The target is a lasso peptide biosynthesis PqqD family chaperone from Actinomycetes.

Target sequence: MSVSLAAHVTVVDTDGDAMVLLDERTGKYRQLNPTGALVLRLLLRGATAEDAAAALAERYPQAGAGAGEDVARLLGALRQAGLLRH

Starting antibody Fv, numbered sequentially along each chain: VH: EVQLVESGGDLVKPGGSLKLSCAASGFTFSKYEMSWVRQTPDKRLEWVATINKGGELKYYPDTVKGRFTISRDNAKNTLYLQMSSLKSEDTAMYYCTRDNIPSRDYETKETYWGQGTSVTVSS VL: NIMMTQSPSSLAVSAGEKVTMNCKSSQSLLFSRYKTNFLAWYQQKPGQSPKLLIYWDSKRASGVPDRFTGSGSGTDFTLTISSVQTEDLAVYYCHQDYLLPPWTFGGGTKLEIK

A model of the two together, with the target as the first chain:
């Protein structure tokens, strides 16, 4: 199942490892730290959750065995905030 | 049957602007990320832009960042590259490419390149 | 950015000879989950667009003859043509597409047939 942003969400480039999402409906920003940004960029590129978790664990070894849960938590939070397309 | 056909290449002066197009057919365009890759006269290849399938994410190398904008129209199956502030170093053949993401054991890597459109930046 | 360095820049051989060309990346291209290097080889014949030859360092793309073999580990990769044919006249590029951009190509190795 591919991941995509809701139509009203814009990615704001920060020139770093972080990512900012603008919800155009509310005008509010949500910042993703470098680990969240890595995961979301991979998912929006079409990677599976499992692949994103593996990349997270490679880039940030302390995420290790918990990387899969971190990916699921990020997706859940973004869905709960209405930032992902259904 | 996958086809990628680039157009819009031209001779332009330094500082000029140009918009390239790539018409895609033979596949569901909206399901694939798309890229532009250029080949300079010395035959070197350089990736210049990528856009994800939904258009939310756009990536550029530092050499073109701020001057080039990749975009797509999924309803028209067309990829674009808007180039501005052109330099002589931007002289190249510009290719539209489709690549798939390396993934599960069942999938293979498939890449497609168009025939290219030529851009010459010269005074 | 991951730098990709190819050697030699050119070579000329007779048909039937074996050739080996090298590619080195400045960082590991290994994705541990697949135990796979995200390294591809492209072939560009005169007047044509590049064509995928090898991906994941060693897997042949559809329709690529058995004489083309890729190998390597981490940062050092080779493309071998076991018995060069006249139609193999081309420039060969290595390319990394490790995870997220920027993605980079090597400078190419031009193969000529005597």
């Amino acid at each position: 199942m591919s991941v995509s942003l809701a139509a009203h969400v814009t990615v704001v480039d920060t020139d770093g490892d972080a990512m900012v999402l603008l919800d155009e409906r509310t005008g509010k920003y949500r910042q993703l730290n470098p680990t969240g940004a890595l995961v979301l960029r991979l998912l929006l590129r079409g990677a599976t959750a499992e692949d994103a978790a593996a990349a997270l664990a490679e880039r940030y070894p302390q995420a290790g065995a918990g990387a899969g849960e971190d990916v699921a938590r990020l997706l859940g939070a973004l869905r709960q905030a209405g930032l992902l397309r259904h | 049957e996958v086809q990628l056909v680039e157009s819009g290449g031209d001779l332009v002066k330094p500082g000029g602007s140009l918009k390239l197009s790539c018409a895609a057919s033979g596949f569901t365009f909206s399901k694939y990320e798309m890229s532009w890759v250029r080949q300079t006269p010395d035959k070197r290849l350089e990736w210049v832009a990528t856009i994800n399938k939904g258009g939310e994410l756009k990536y550029y190398p530092d050499t073109v960042k701020g001057r080039f904008t990749i975009s797509r129209d999924n309803a028209k199956n067309t990829l674009y590259l808007q180039m501005s502030s052109l330099k002589s170093e931007d002289t190249a053949m510009y290719y539209c490419t489709r690549d798939n993401i390396p993934s599960r054991d069942y999938e293979t890597k498939e890449t497609y390149w168009g025939q290219g459109t030529s851009v010459t930046v010269s005074s | 950015n991951i730098m990709m360095t190819q050697s030699p820049s050119s070579l000329a051989v007779s048909a039937g000879e074996k050739v080996t060309m090298n590619c080195k990346s400045s960082q590991s291209l290994l994705f541990s989950r697949y135990k796979t290097n995200f390294l591809a080889w492209y072939q560009q014949k005169p007047g044509q667009s590049p064509k995928l030859l090898i991906y994941w360092d060693s897997k042949r793309a559809s329709g690529v003859p058995d004489r083309f073999t890729g190998s390597g580990s981490g940062t050092d990769f080779t493309l071998t043509i076991s018995s060069v044919q006249t139609e193999d006249l081309a420039v060969y590029y290595c390319h990394q597409d490790y995870l997220l951009p920027p993605w980079t190509f090597g400078g190419g190795t031009k193969l000529e047939i005597k």

Binding has not been measured, and every structure and effect described here is a computational prediction.

## Step 1: heavy-chain E56Q

Heavy-chain Glu56, in CDR-H2, rests against target Leu5 and hydrogen-bonds to its backbone. The predicted effect of E56Q is positive, and the variant becomes the parent, the design on which further edits are made. Glutamine keeps both contacts and adds a hydrogen bond to the backbone of target Ala6. Its amide can donate as well as accept hydrogen bonds, which probably suits this exposed backbone.

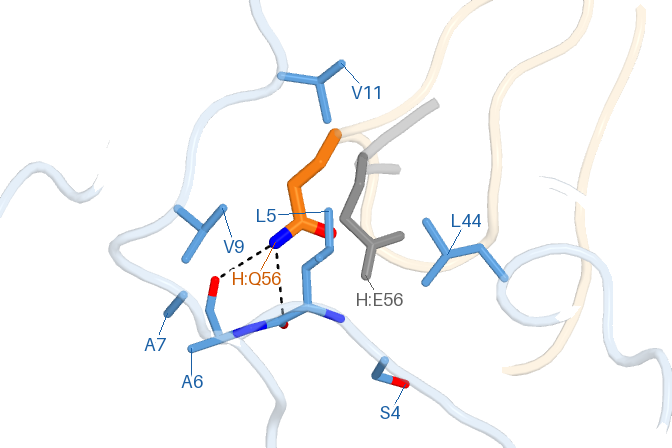
Heavy-chain E56Q, with the old side chain in gray, the new one in orange and target residues, including Leu5 and Ala6, in blue. Dashes in these pictures mark polar contacts in a single prediction; the discussion ignores those that don't recur across predictions.

## Step 2: light-chain R33L + L99Q

Light-chain Arg33, in CDR-L1, lies against target Glu50, Asp51 and Ala54 and forms a salt bridge with Asp51. Light-chain Leu99, in CDR-L3, touches target Leu42 and Ala55, and its backbone hydrogen-bonds to target Arg45. R33L + L99Q is predicted to destabilize the complex greatly, so the parent stays.

Of its target neighbors, light-chain Leu33 retains only Ala54. Light-chain Gln99 keeps the backbone bond but exchanges its nonpolar contacts for a hydrogen bond to target Arg59. The lost charge pair, the lost packing or both could be responsible.

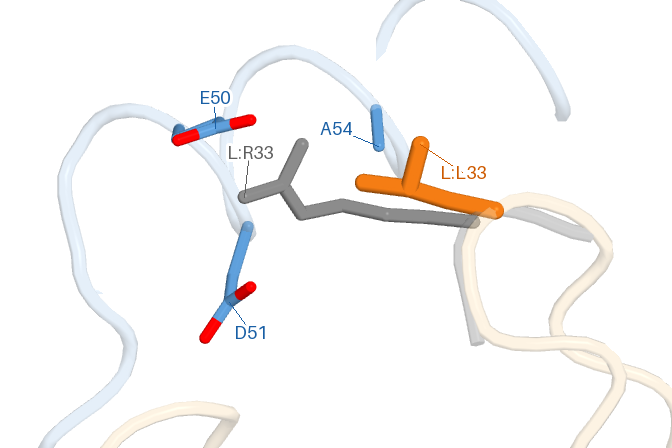
Light-chain R33L beside target Glu50, Asp51 and Ala54.

## Step 3: light-chain Y98F

Light-chain Tyr98, in CDR-L3, hydrogen-bonds to target Glu58. The Y98F variant is expected to be a weaker binder and is set aside. Phenylalanine makes no lasting contact with the target. Since only the hydroxyl is removed, its bond to the carboxylate is the likely value of this tyrosine.

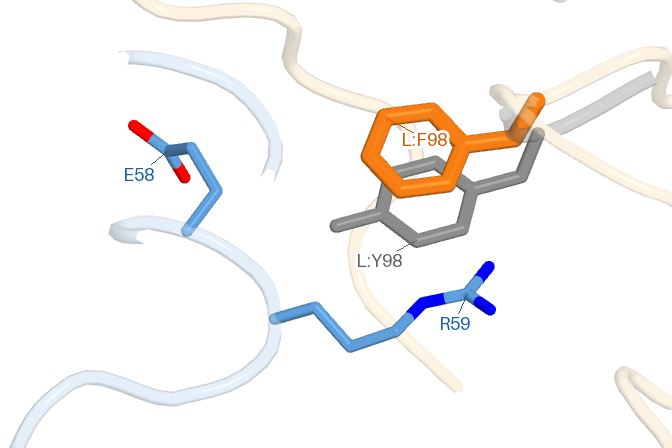
Light-chain Y98F with target Glu58 and Arg59.

## Step 4: heavy-chain L57V + light-chain L100F

Heavy-chain Leu57, in CDR-H2, contacts target Val11, Arg41 and Leu44, while light-chain Leu100, in CDR-L3, sits against target Leu38, Arg41, Leu42 and Arg45. The predicted effect of L57V + L100F is strongly negative, and both leucines stay.

The shorter valine reaches only target Val11, and the phenylalanine touches target Leu38 and Arg59. Hydrogen bonds also vanish between light-chain Ser32 and target Glu58, and between the light-chain Leu99 backbone and target Arg45. Altered side-chain shape along this helix may unseat neighboring loops, although neither edit can be singled out.

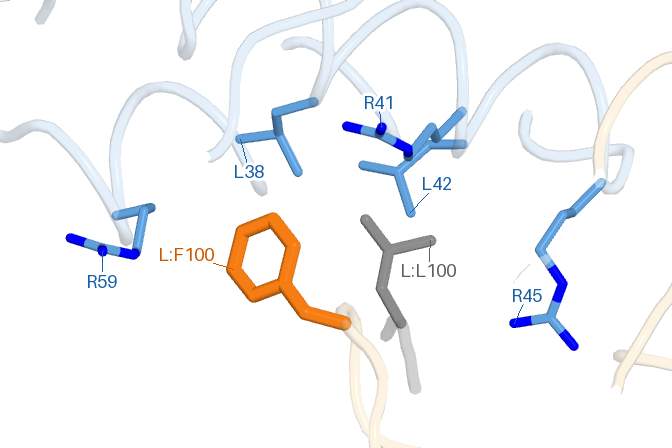
Light-chain L100F among target Leu38, Arg41, Leu42, Arg45 and Arg59.

## Step 5: heavy-chain Y59N + light-chain S32N

Heavy-chain Tyr59, in CDR-H2, leans on target Arg41, and light-chain Ser32, in CDR-L1, hydrogen-bonds to target Glu58 through both backbone and side chain. Y59N + S32N is predicted to stabilize the complex, and both edits are carried forward.

Heavy-chain Asn59 has no persistent target contact. Light-chain Asn32 keeps the backbone bond and now rests against target Glu58, while light-chain Phe31 loses touch with target Asp51. These changes, mostly losses, do not explain the gain.

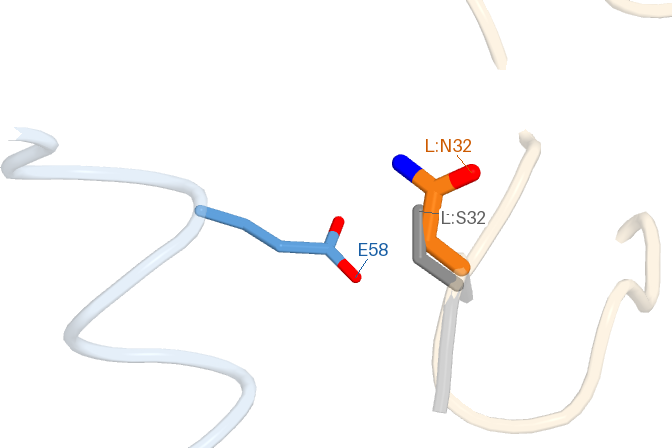
Light-chain S32N next to target Glu58.

## Step 6: heavy-chain N59E

N59E places a negative charge where heavy-chain Asn59 has no regular partner on the target. The result is expected to be a stronger binder and becomes the parent. The glutamate forms a salt bridge with target Arg41, so charge complementarity is the likely reason.

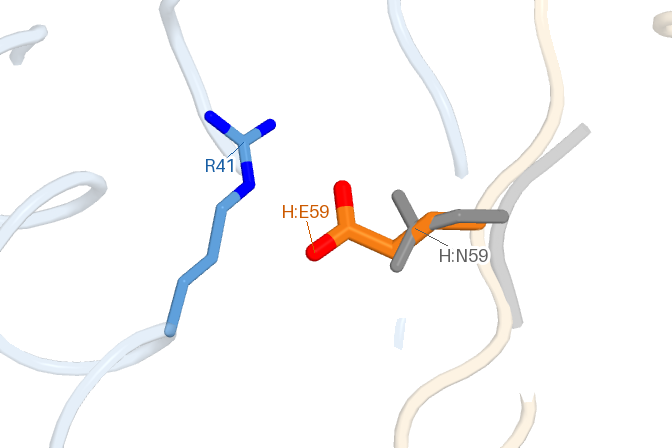
Heavy-chain N59E with target Arg41.

## Step 7: heavy-chain I101W

Heavy-chain Ile101, in CDR-H3, touches target Arg45. The predicted effect of I101W is neutral, and the parent is unchanged. Tryptophan spreads over target Leu42, Arg45, Gly46, Ala47 and Asp51, hydrogen-bonding to the last. Light-chain Phe31 regains target Asp51, while light-chain Asn32 loses its packing against target Glu58. A wider footprint evidently need not improve predicted binding.

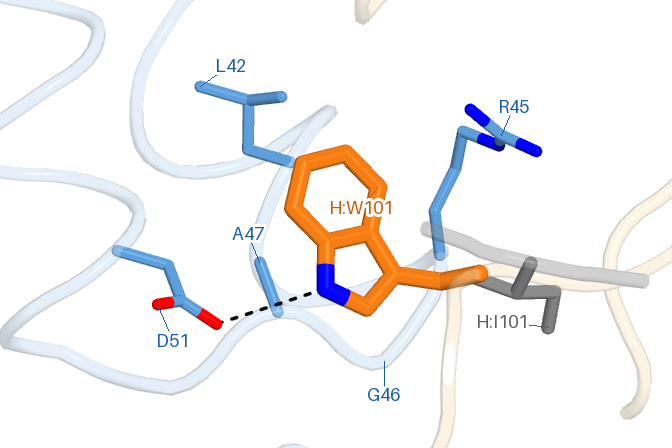
Heavy-chain I101W with target Leu42, Arg45, Gly46, Ala47 and Asp51.

## Step 8: light-chain L99F + L100I

In the parent, the backbone of light-chain Leu99 bonds to target Arg45, and light-chain Leu100 contacts target Leu38, Arg41 and Leu42. L99F + L100I is predicted to destabilize the complex and is dropped.

The phenylalanine touches target Leu42 and Ala55 but lacks the backbone bond, and the isoleucine retains only target Leu38. Elsewhere, heavy-chain Glu59 gains a hydrogen bond to target Thr14, and light-chain Tyr34 loses packing with target Asp51. Both replacements are hydrophobic, which suggests that shape matters here too.

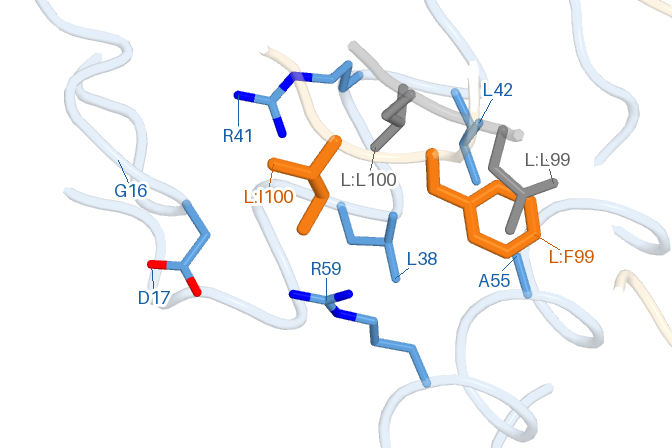
Light-chain L99F + L100I with target residues including Leu38, Arg41, Leu42 and Ala55.

## Step 9: light-chain Y34H + W103S

Light-chain Tyr34, in CDR-L1, lies against target Asp51 and hydrogen-bonds to it, and light-chain Trp103, in CDR-L3, touches target Arg45. Y34H + W103S is expected to bind about as well as the parent, which is retained.

Histidine preserves both interactions with the aspartate, whereas serine has no stable target contact. Heavy-chain Ile101 now meets target Gly46 and light-chain Pro101 meets target Arg45, perhaps compensating, although light-chain Asn32 no longer rests against target Glu58.

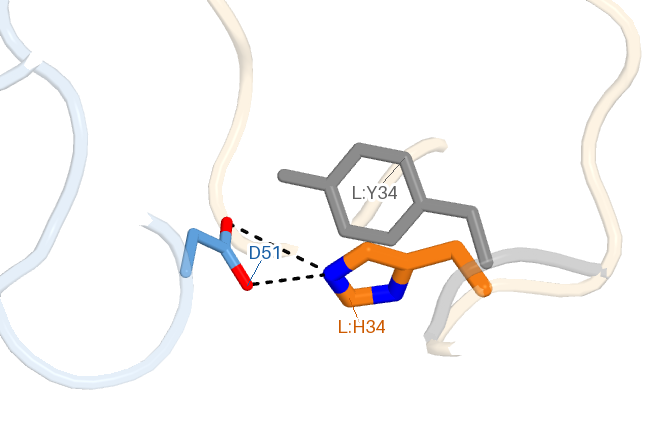
Light-chain Y34H beside target Asp51.

## Step 10: heavy-chain E33Y

Heavy-chain Glu33, in CDR-H1, forms a salt bridge with target Arg45. E33Y has a negative predicted effect and is not kept. Tyrosine lies against the arginine but cannot balance its charge, the probable cause. Heavy-chain Asn52 also loses its hydrogen bond to the target Leu44 backbone, and light-chain Arg33 its packing with target Asp51. A new bond between the backbones of heavy-chain Gln56 and target Val11 apparently does not compensate.

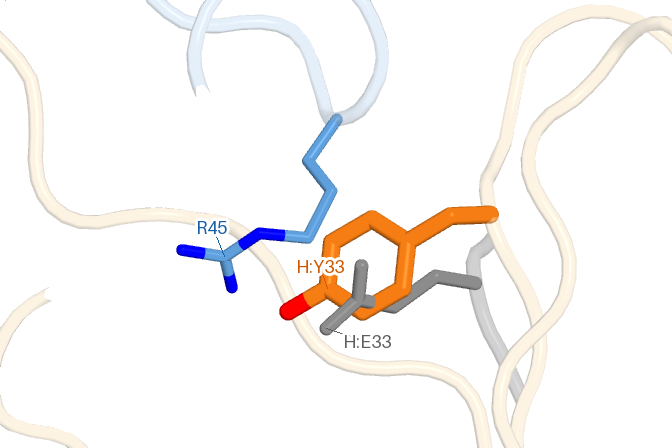
Heavy-chain E33Y with target Arg45.

## Step 11: heavy-chain Q56E + E59Y

Heavy-chain Gln56 touches target Leu5 and bonds to the backbone there and at Ala6, while heavy-chain Glu59 pairs with target Arg41. Q56E + E59Y restores the starting residues at both positions. This variant is expected to be a much weaker binder, so the parent stands.

The glutamate still touches target Leu5 and the tyrosine touches target Arg41, but the hydrogen bonds and salt bridge are gone. Together with steps 1 and 6, this suggests that polar pairing matters more here than contact alone.

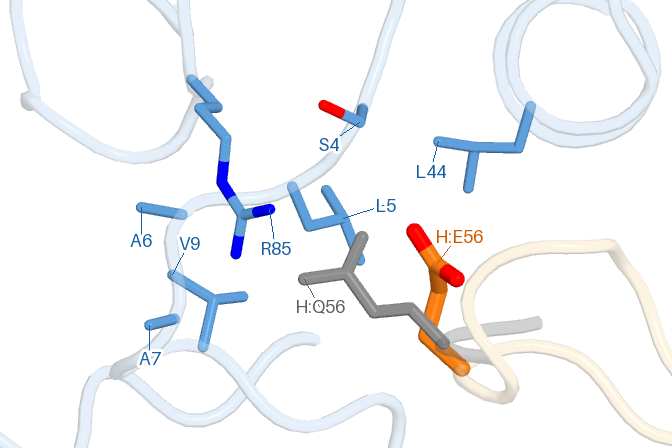
Heavy-chain Q56E with target residues including Ser4, Leu5 and Ala6.

## Step 12: light-chain L30V + Y34Q

Light-chain Leu30, in CDR-L1, only grazes target Glu58, while light-chain Tyr34 both contacts and hydrogen-bonds to target Asp51. The predicted effect of L30V + Y34Q is negative, and neither edit is adopted.

Valine remains peripheral. Glutamine keeps the hydrogen bond but not the packing, although light-chain Phe31 gains contact with target Asp51. Given the tolerance of histidine in step 9, light-chain position 34 may prefer a polar ring, but the valine could also contribute.

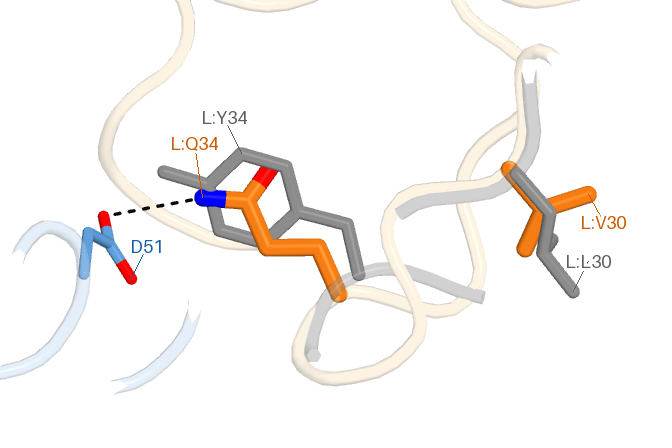
Light-chain L30V + Y34Q with target Asp51.

## Step 13: heavy-chain G54N + I101W

Heavy-chain Gly54, in CDR-H2, has no consistent target contact, and heavy-chain Ile101 touches target Arg45. G54N + I101W is predicted to stabilize the complex and gives the new parent.

Tryptophan covers target Leu42, Arg45 and Ala47, and asparagine just brushes target Ser4. Heavy-chain Gln56 loses its bond to target Ala6, and light-chain Asn32 its packing with target Glu58. Because I101W alone is neutral in the same parent, the gain seems to need G54N, either by itself or with the tryptophan. The contacts do not show why.

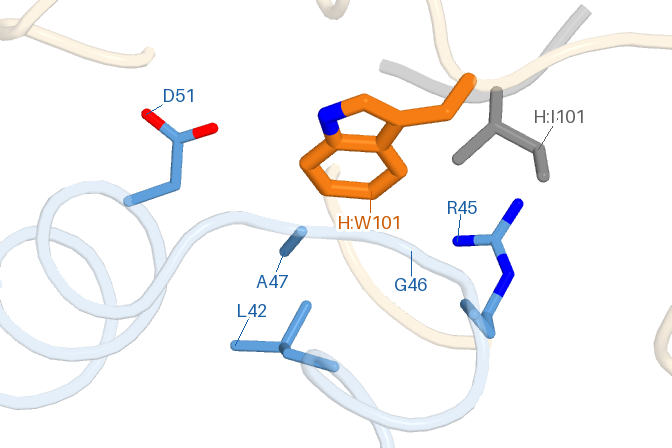
Heavy-chain I101W amid target residues including Leu42, Arg45 and Ala47.

## Step 14: heavy-chain W101N + light-chain L99R

Heavy-chain Trp101 covers target Leu42, Arg45 and Ala47, while light-chain Leu99 touches target Ala55 and bonds through its backbone to target Arg45. With W101N + L99R, the design is expected to be a weaker binder, and the parent is kept.

The arginine preserves the leucine's contacts and adds a salt bridge to target Glu58, but the asparagine scarcely reaches target Arg45. Lost aromatic packing may outweigh the new charge pair, or arginine may carry a cost of its own.

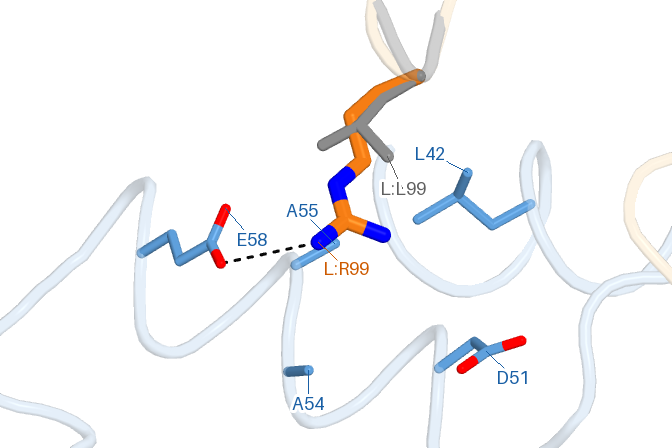
Light-chain L99R with target residues including Leu42, Ala55 and Glu58.

## Step 15: light-chain L30Y

Light-chain Leu30 makes only glancing contact with target Glu58. L30Y is predicted to leave the stability of the complex essentially unchanged and is not carried forward. Tyrosine engages that glutamate just as faintly, probably because the position lies at the rim of the interface.

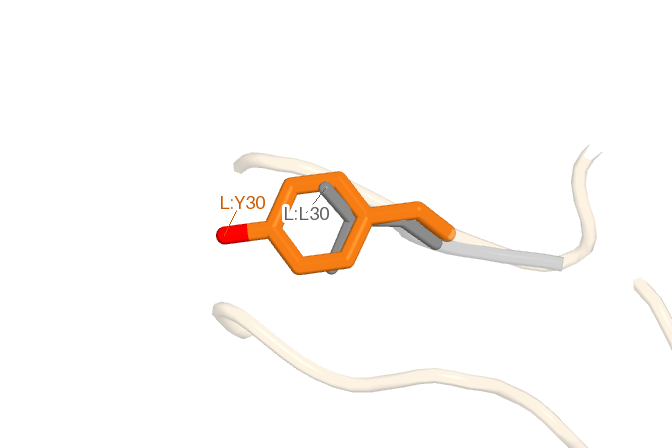
Light-chain L30Y, with no target residue near enough to be drawn.

## The resulting design

The best design comes from step 13 and carries heavy-chain G54N + E56Q + Y59E + I101W and light-chain S32N. Its interface is modelled with confidence, and it is expected to be a much stronger binder than the starting Fv.

Final sequence: VH: EVQLVESGGDLVKPGGSLKLSCAASGFTFSKYEMSWVRQTPDKRLEWVATINKNGQLKEYPDTVKGRFTISRDNAKNTLYLQMSSLKSEDTAMYYCTRDNWPSRDYETKETYWGQGTSVTVSS VL: NIMMTQSPSSLAVSAGEKVTMNCKSSQSLLFNRYKTNFLAWYQQKPGQSPKLLIYWDSKRASGVPDRFTGSGSGTDFTLTISSVQTEDLAVYYCHQDYLLPPWTFGGGTKLEIK

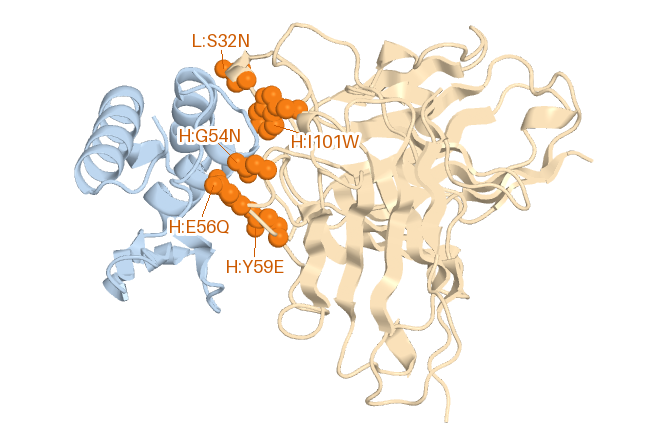
The final complex, with the target in pale blue, the binder in pale orange and side chains that differ from the start as orange spheres.

The predictions favor a binder that complements the charges on the target's helices. Glutamates at heavy-chain positions 33 and 59 pair with target Arg45 and Arg41, and the hydroxyl of light-chain Tyr98 bonds to target Glu58. An amide at heavy-chain position 56 suits the target backbone around Leu5. Single edits support each of these choices.

Paired edits suggest, less firmly, leucines at heavy-chain position 57 and light-chain positions 99 and 100, and, facing target Asp51, light-chain Arg33 with a hydrogen-bonding ring at position 34. Heavy-chain Trp101 shows a benefit only alongside Asn54, while light-chain positions 30 and 103 tolerate some change.

The predictions disfavor removing the charged and hydrogen-bonding partners of target Arg41, Arg45, Asp51 and Glu58 named above, or reshaping the interface leucines, even when new contacts appear in exchange.